# Reading a nanobody interface on the flagellar protein FliT

The surface this nanobody covers on FliT, a flagellar protein from Pseudoalteromonas phenolica, is mostly helical, with aromatic and aliphatic side chains lying beside a number of lysines. Every structure and binding effect described here is computed from models of the interface, and none is measured.

Target sequence: MIVSMQDNLAKITHDLTLLDSLCNKGELEEATELFLKIDSDIKKIANSVDPGVDEELRLALFDVYNQFTLTLQKLHTLKKDVGNKLREYISSKKKLKAYNDI

Starting nanobody: EVQLVESGGGLVQPGGSLRLSCAASGFIFIMFDISWVRQAPGKGLEWVSYISDLEGSTNYADSVKGRFTISRDNSKNTLYLQMNSLRAEDTASYYCARPGPVGGDFDVWGQGTLVTVSS

Residues are numbered sequentially along each chain, with no antibody numbering scheme. At the start, the binder's CDR1 loop lies against target Ala46, Val49, Leu61 and Phe62. CDR2 meets target Tyr65 and Phe68, while CDR3 reaches target Lys44, Asn47, Tyr99 and Ile102.

Each round mutates the current lead, initially the starting nanobody. Mutations carry forward only when their variant takes the lead.

## CDR2 and the neighboring loops

Round 1 puts asparagine in place of Asp53 and isoleucine in place of Leu54, both in CDR2. Relative to the current lead, this variant is predicted to bind worse. Asp53 forms a salt bridge with target Lys43 and hydrogen bonds with target Tyr65, although it sits near the like-charged target Asp39. Leu54 rests on target Tyr65, Phe68 and Ile90. The variant cannot be placed reliably, so its contacts offer no explanation.

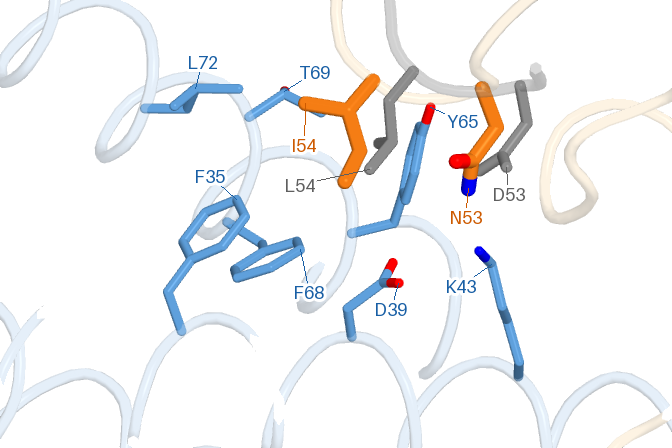
Asparagine at 53 and isoleucine at 54 near target Asp39, Lys43, Tyr65 and Phe68, with old side chains gray, new ones orange and target residues blue. Throughout, dashed lines are the polar contacts of just the one model drawn; the text goes by what most predictions agree on, which may be fewer bonds.

Round 2 tries arginine in place of Pro99 and serine in place of Gly104, in CDR3. The variant is expected to bind less avidly than the current lead. Pro99 leans on target Tyr99, and Gly104 only grazes target Ala98. No dependable binding mode emerges. Proline restricts a backbone and glycine frees it, so replacing them may reshape the loop.

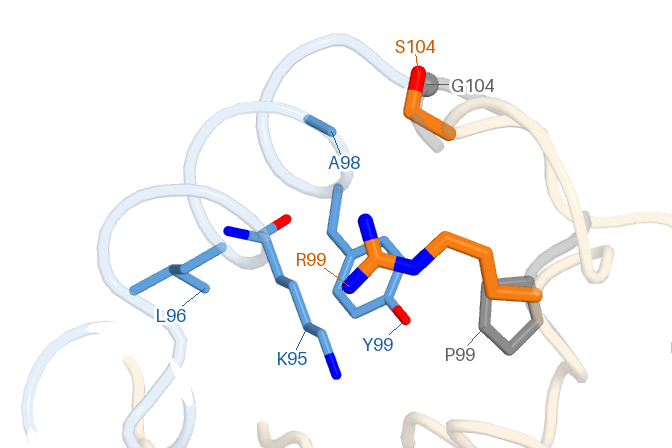
Arginine at 99 and serine at 104, overlaid on the earlier pose near target Lys95, Ala98 and Tyr99.

Round 3 combines glutamate in place of Ile30, in CDR1, with asparagine in place of Asp53. The prediction classes the pair as affinity-enhancing, and it becomes the lead. Glu30 keeps isoleucine's contact with target Phe62 and adds a backbone hydrogen bond to target Tyr65. Asn53 still bonds to that tyrosine and trades the salt bridge with target Lys43 for a hydrogen bond, plausibly easing repulsion from target Asp39.

The pose also shifts: binder Asp33 and Tyr50 now reach target Lys94, while binder Leu54 leaves target Ile90. Neither mutation can take the credit alone.

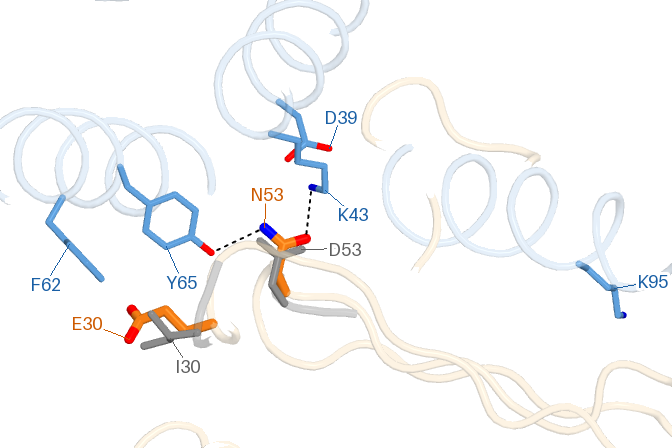
Glutamate at 30 and asparagine at 53 near target Asp39, Lys43, Phe62 and Tyr65.

Round 4 puts aspartate in place of Asn53 and arginine in place of Glu55. Predicted binding is greatly weakened relative to the current lead. Asn53 hydrogen-bonds to target Lys43 and Tyr65, and Glu55 touches target Leu72 and pairs with target Arg87. The variant's position is uncertain, but both mutations could bring like charges together, at target Asp39 and Arg87 respectively.

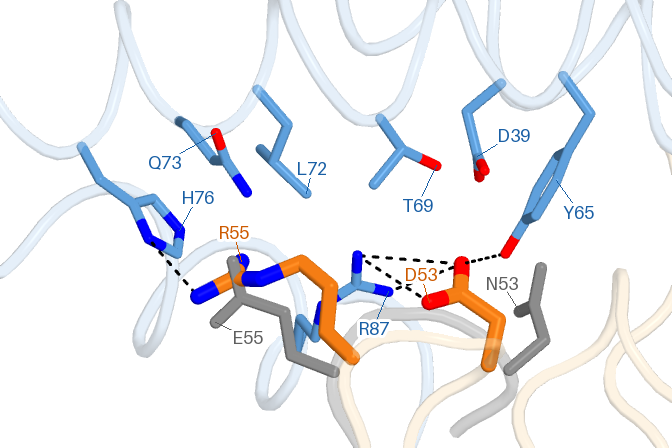
Aspartate at 53 and arginine at 55 near target Asp39, Tyr65, Leu72 and Arg87.

Round 5 tests valine in place of Leu54 and tyrosine in place of Arg98, in CDR3. Against the current lead, the pair is predicted to bind far worse. Leu54 nestles against target Phe35 and Phe68, and Arg98 hydrogen-bonds to target Asn47. Valine may be too short, or tyrosine unable to keep that bond; without a trustworthy model, the two cannot be separated.

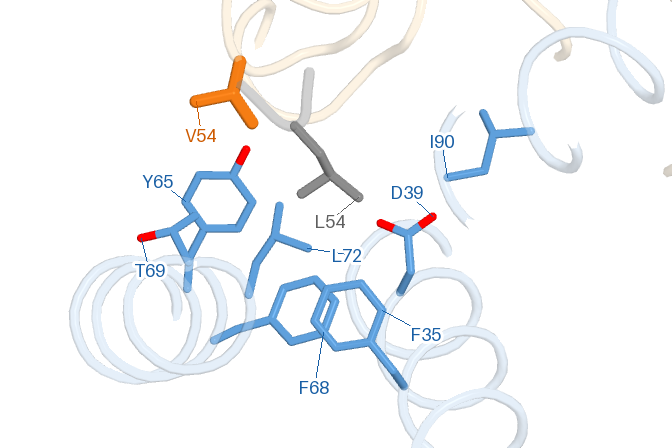
Valine at 54, overlaid on the earlier pose near target Phe35, Tyr65 and Phe68.

## The CDR1 face and the adjoining CDR3

Round 6 brings phenylalanine in place of Ile28, in CDR1, and isoleucine in place of Leu54. This variant is expected to bind more avidly than the current lead, and replaces it. Ile28 reaches target Val49 and Phe62, whereas the ring also covers target Ala46, Pro51, Arg58 and Leu61. Ile54 keeps target Phe35 and Phe68 and adds target Thr69. Binder Glu55 gains a salt bridge with target Lys94, and binder Asn53 loses its bond to target Lys43.

Fuller coverage of a largely nonpolar patch is a plausible reason, though neither mutation is isolated. Isoleucine at 54 also appears in round 1, so context matters.

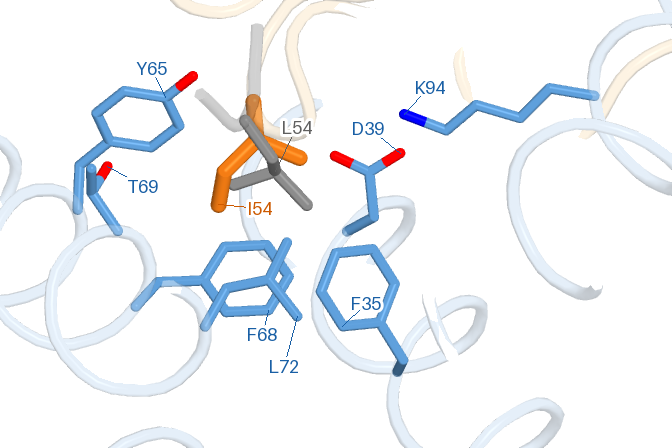
Isoleucine at 54 near target Phe35, Phe68 and Thr69.

Round 7 puts tyrosine in place of Gly103 and leucine in place of Asp107, in CDR3. The variant is predicted to be affinity-reducing. The original residues only skim target Lys97 and Asn47, respectively. Tyr103 finds no lasting partner, and Leu107 meets target Phe62 and Tyr65, but in a different pose. New hydrophobic contacts need not compensate for the arrangement they replace.

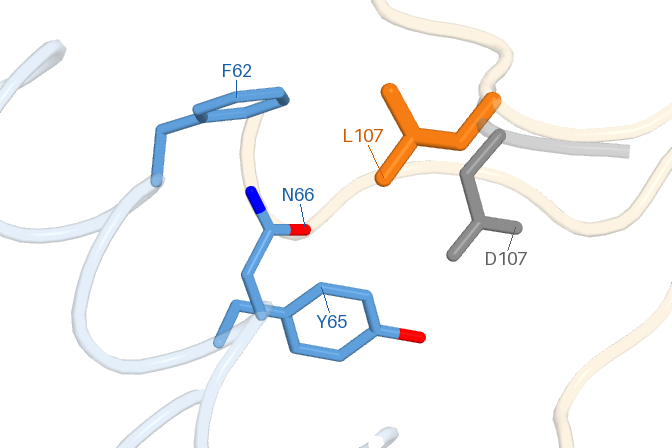
Leucine at 107 near target Phe62, Tyr65 and Asn66, with the old binder overlaid on the new pose.

Round 8 makes one mutation, serine in place of Asp33 in CDR1. Modelled binding is much weaker than for the current lead. Asp33 lies against target Lys94 and forms a salt bridge with it, despite the nearby target Asp39. With short, neutral serine, no convincing complex forms. The effect belongs to this position, and suggests that the lysine pairing outweighs the repulsion.

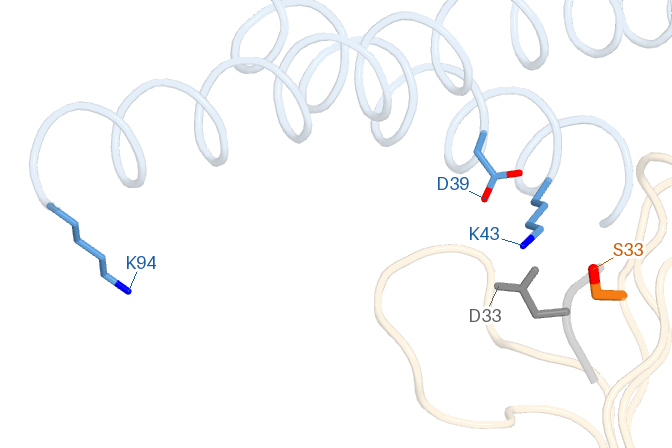
Serine at 33 near target Asp39, Lys43 and Lys94.

Round 9 pairs leucine in place of Phe28 with tyrosine in place of Asp107. Relative to the current lead, it is predicted to bind far worse. Phe28 spans the patch around target Val49, Leu61 and Phe62, while Asp107 hardly reaches target Asn47. The variant has no reliable placement. Leucine may cover less of the patch, although the tyrosine could also contribute.

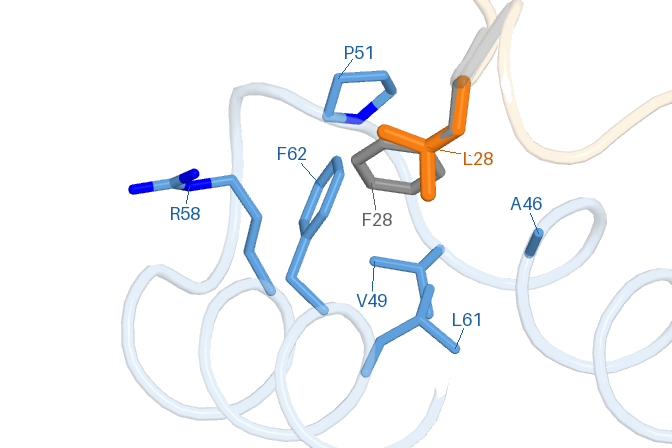
Leucine at 28, overlaid on the earlier pose near target Val49, Pro51, Leu61 and Phe62.

Round 10 introduces tyrosine in place of Asp33 and glutamine in place of Pro101, in CDR3. The variant is expected to bind much less avidly than the current lead. Asp33's bridge to target Lys94 is no longer possible. Pro101 rests on target Lys43 and Lys44, with a backbone hydrogen bond to target Ser40. The new contacts are unresolved, but losing the acid, as in round 8, might be explanation enough.

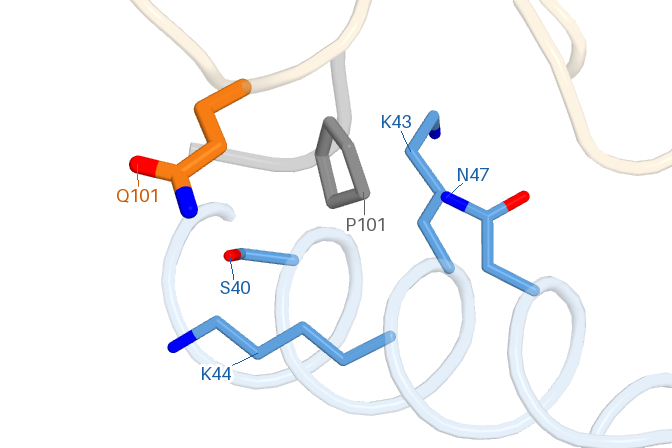
Glutamine at 101, overlaid on the earlier pose near target Ser40, Lys43 and Lys44.

## The target's C-terminal stretch and the flanking contacts

Round 11 tries only tyrosine in place of Phe106, in CDR3. The prediction classes it as strongly affinity-reducing. Phe106 sits against target Asp101 and Ile102, and the variant yields no dependable pose. An added hydroxyl can be costly without a partner, but nothing here establishes that cause.

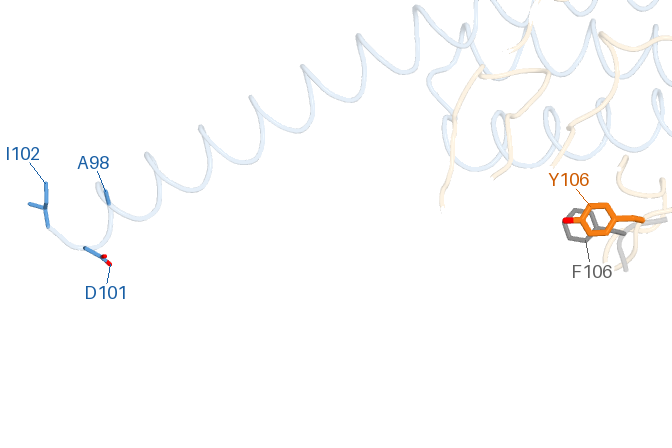
Tyrosine at 106 near target Ala98, Asp101 and Ile102.

Round 12 combines serine in place of Asp33 with isoleucine in place of Glu55. Predicted binding falls far below that of the current lead. Both acids form salt bridges with target Lys94, and Glu55 also lies along target Arg87 and Ile90. The variant's placement is unclear, but neither replacement can balance the lysine's charge. Since the serine alone is predicted to be damaging, little is learned about the isoleucine.

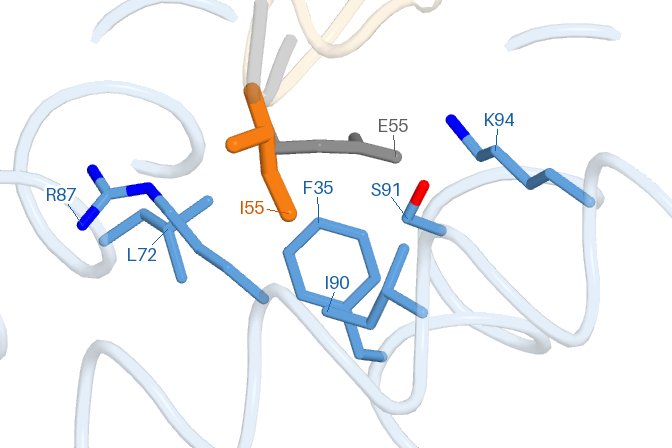
Isoleucine at 55, overlaid on the earlier pose near target Arg87, Ile90 and Lys94.

Round 13 puts alanine in place of Ser52 and aspartate in place of Asn53, in CDR2. Compared with the current lead, this variant is predicted to bind far worse. Ser52 only brushes target Lys94, whereas Asn53 now hydrogen-bonds to target Asp39, Tyr65 and Lys94. No firm pose results. Aspartate lacks asparagine's side-chain hydrogen donor and may repel target Asp39, though the alanine's share is unknown.

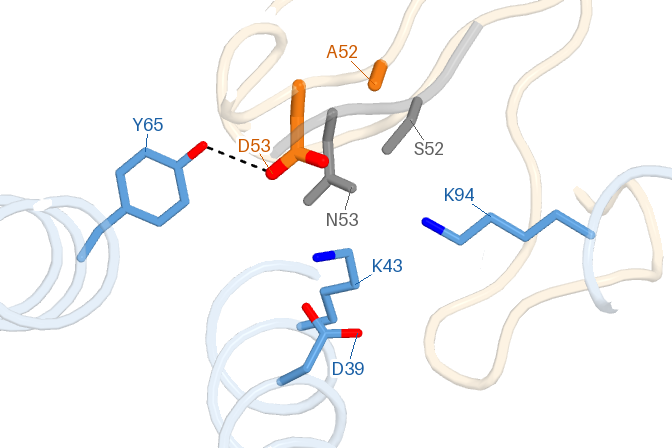
Alanine at 52 and aspartate at 53 near target Asp39, Tyr65 and Lys94.

Round 14 tests arginine in place of Phe27, in CDR1, and tyrosine in place of Asn53. The variant is expected to bind far less avidly than the current lead. Phe27 makes only glancing contact with target Pro51, and Asn53 holds the polar network just described. The variant cannot be positioned with confidence. Tyrosine may crowd that network, or losing Phe27 may unsettle CDR1.

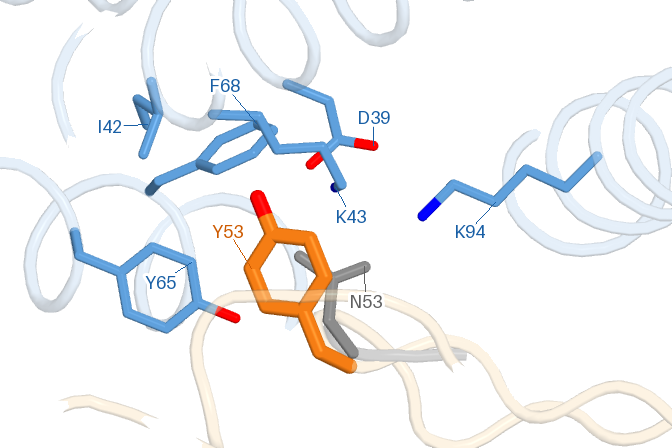
Tyrosine at 53, overlaid on the earlier pose near target Asp39, Tyr65 and Lys94.

Round 15 uses methionine in place of Phe28 and threonine in place of Asp105, in CDR3. The pair is predicted to be strongly affinity-reducing. Phe28 covers the patch around target Leu61 and Phe62, while Asp105 scarcely meets target Asp101. No credible complex emerges. As in round 9, a flexible chain may substitute poorly for a flat ring, but a second mutation again clouds the inference.

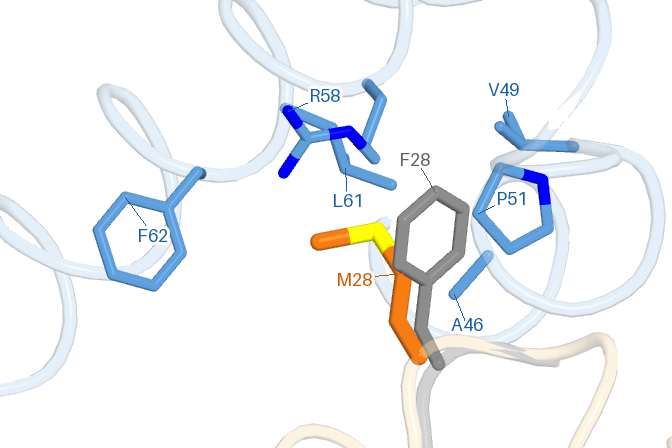
Methionine at 28 near target Val49, Pro51, Leu61 and Phe62.

## Around target Lys43, Lys44 and Ala98

Round 16 puts tyrosine in place of Ser35, in CDR1, and glutamate in place of Gly103. Computed binding is greatly weakened relative to the current lead. Ser35 grazes target Ala98, and Tyr35 does no more with target Lys94 and Lys97. Glu103 exchanges glycine's faint contact with target Lys97 for no steady partner. Meanwhile, binder Trp47 loses target Lys95 and Tyr99, and binder Asn59 loses its hydrogen bond to target Ser91. The added bulk may push the surfaces apart.

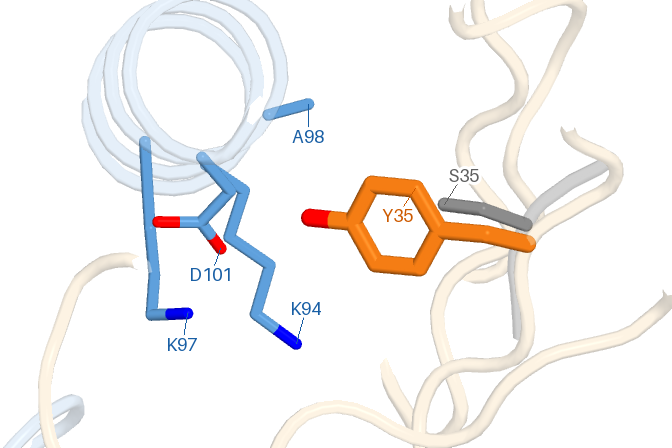
Tyrosine at 35 near target Lys94, Lys97 and Ala98.

Round 17 changes a single CDR3 residue, with aspartate in place of Val102. Relative to the current lead, it is predicted to bind better, and it is carried forward. Valine simply rests against target Lys44. Aspartate forms a salt bridge with that lysine, a hydrogen bond with target Ser40 and a backbone hydrogen bond with target Lys97. An acid appears to suit this polar, positive spot, even though binder Ile54 loses contact with target Thr69 and binder Glu55 with target Ile90.

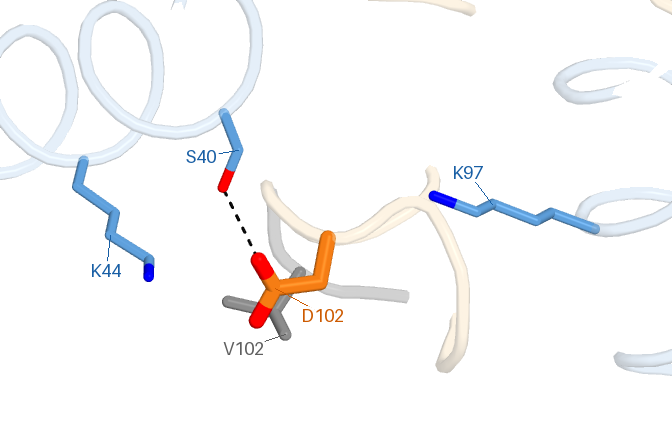
Aspartate at 102 near target Ser40, Lys44 and Lys97.

Round 18 combines isoleucine in place of Met31, in CDR1, with tyrosine in place of Phe106. The variant is expected to bind more avidly than the current lead, and takes over. Ile31 retains methionine's contacts with target Leu61, Phe62 and Tyr65, adds target Ala46, and lies against target Lys43 instead of bonding to it through the backbone. Tyr106 keeps target Ile102, leaves target Asp101, and both touches target Ala98 and hydrogen-bonds to its backbone. Binder Asp33 gains a salt bridge with target Lys43, as binder Asn53 loses its bonds to target Asp39 and Lys43.

The tyrosine that fares badly in round 11 has a hydrogen-bond partner here. Ile31, Asp102 or both may make that possible.

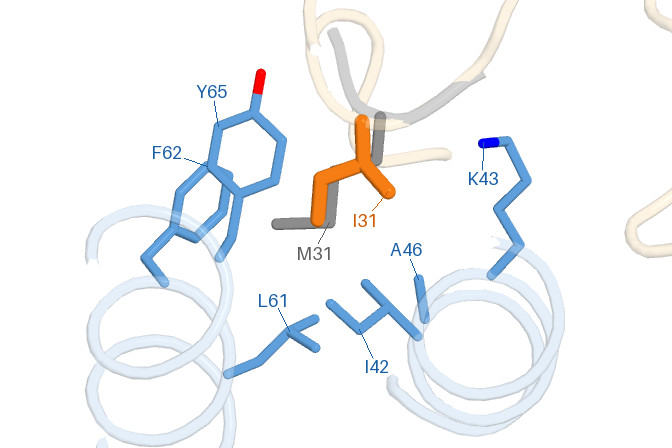
Isoleucine at 31 near target Lys43, Ala46, Leu61, Phe62 and Tyr65.

## What this surface asks of a binder

The round 18 design is the best overall, with a confidently modelled interface and far better predicted binding than the start. It carries Phe28, Glu30, Ile31, Asn53, Ile54, Asp102 and Tyr106.

Final nanobody: EVQLVESGGGLVQPGGSLRLSCAASGFFFEIFDISWVRQAPGKGLEWVSYISNIEGSTNYADSVKGRFTISRDNSKNTLYLQMNSLRAEDTASYYCARPGPDGGDYDVWGQGTLVTVSS

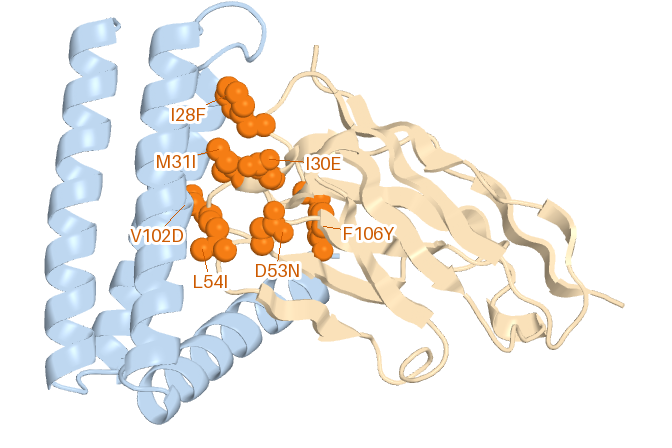
The final complex, with the target pale blue, the binder pale orange and side chains that differ from the start as orange spheres.

The predictions favor broad hydrophobic coverage by CDR1, with an aromatic ring at 28 and an aliphatic side chain at 31 against target Ala46, Leu61 and Phe62. They favor leucine or isoleucine at 54 beside target Phe68, and an aromatic residue at 106 beside target Ile102, where tyrosine's value depends on context. Binder Trp47, Tyr50 and Asn59 support the interface along the target's C-terminal helix.

They also favor acids facing the target's lysines. Single mutations give the clearest evidence for Asp33, which ends up between target Lys43 and Lys94, and for Asp102 at target Lys44. Binder Glu55 also pairs with target Lys94. Neutral asparagine is preferred at 53, near target Asp39, although it is never tested alone and is not among the final design's main contacts.

The predictions argue against removing the acid at 33 and, less certainly because the mutations come in pairs, against losing the acid at 55, the ring at 28 or the CDR3 prolines. They likewise discourage large side chains at 35 and 103, where extra bulk finds no firm partner on the target.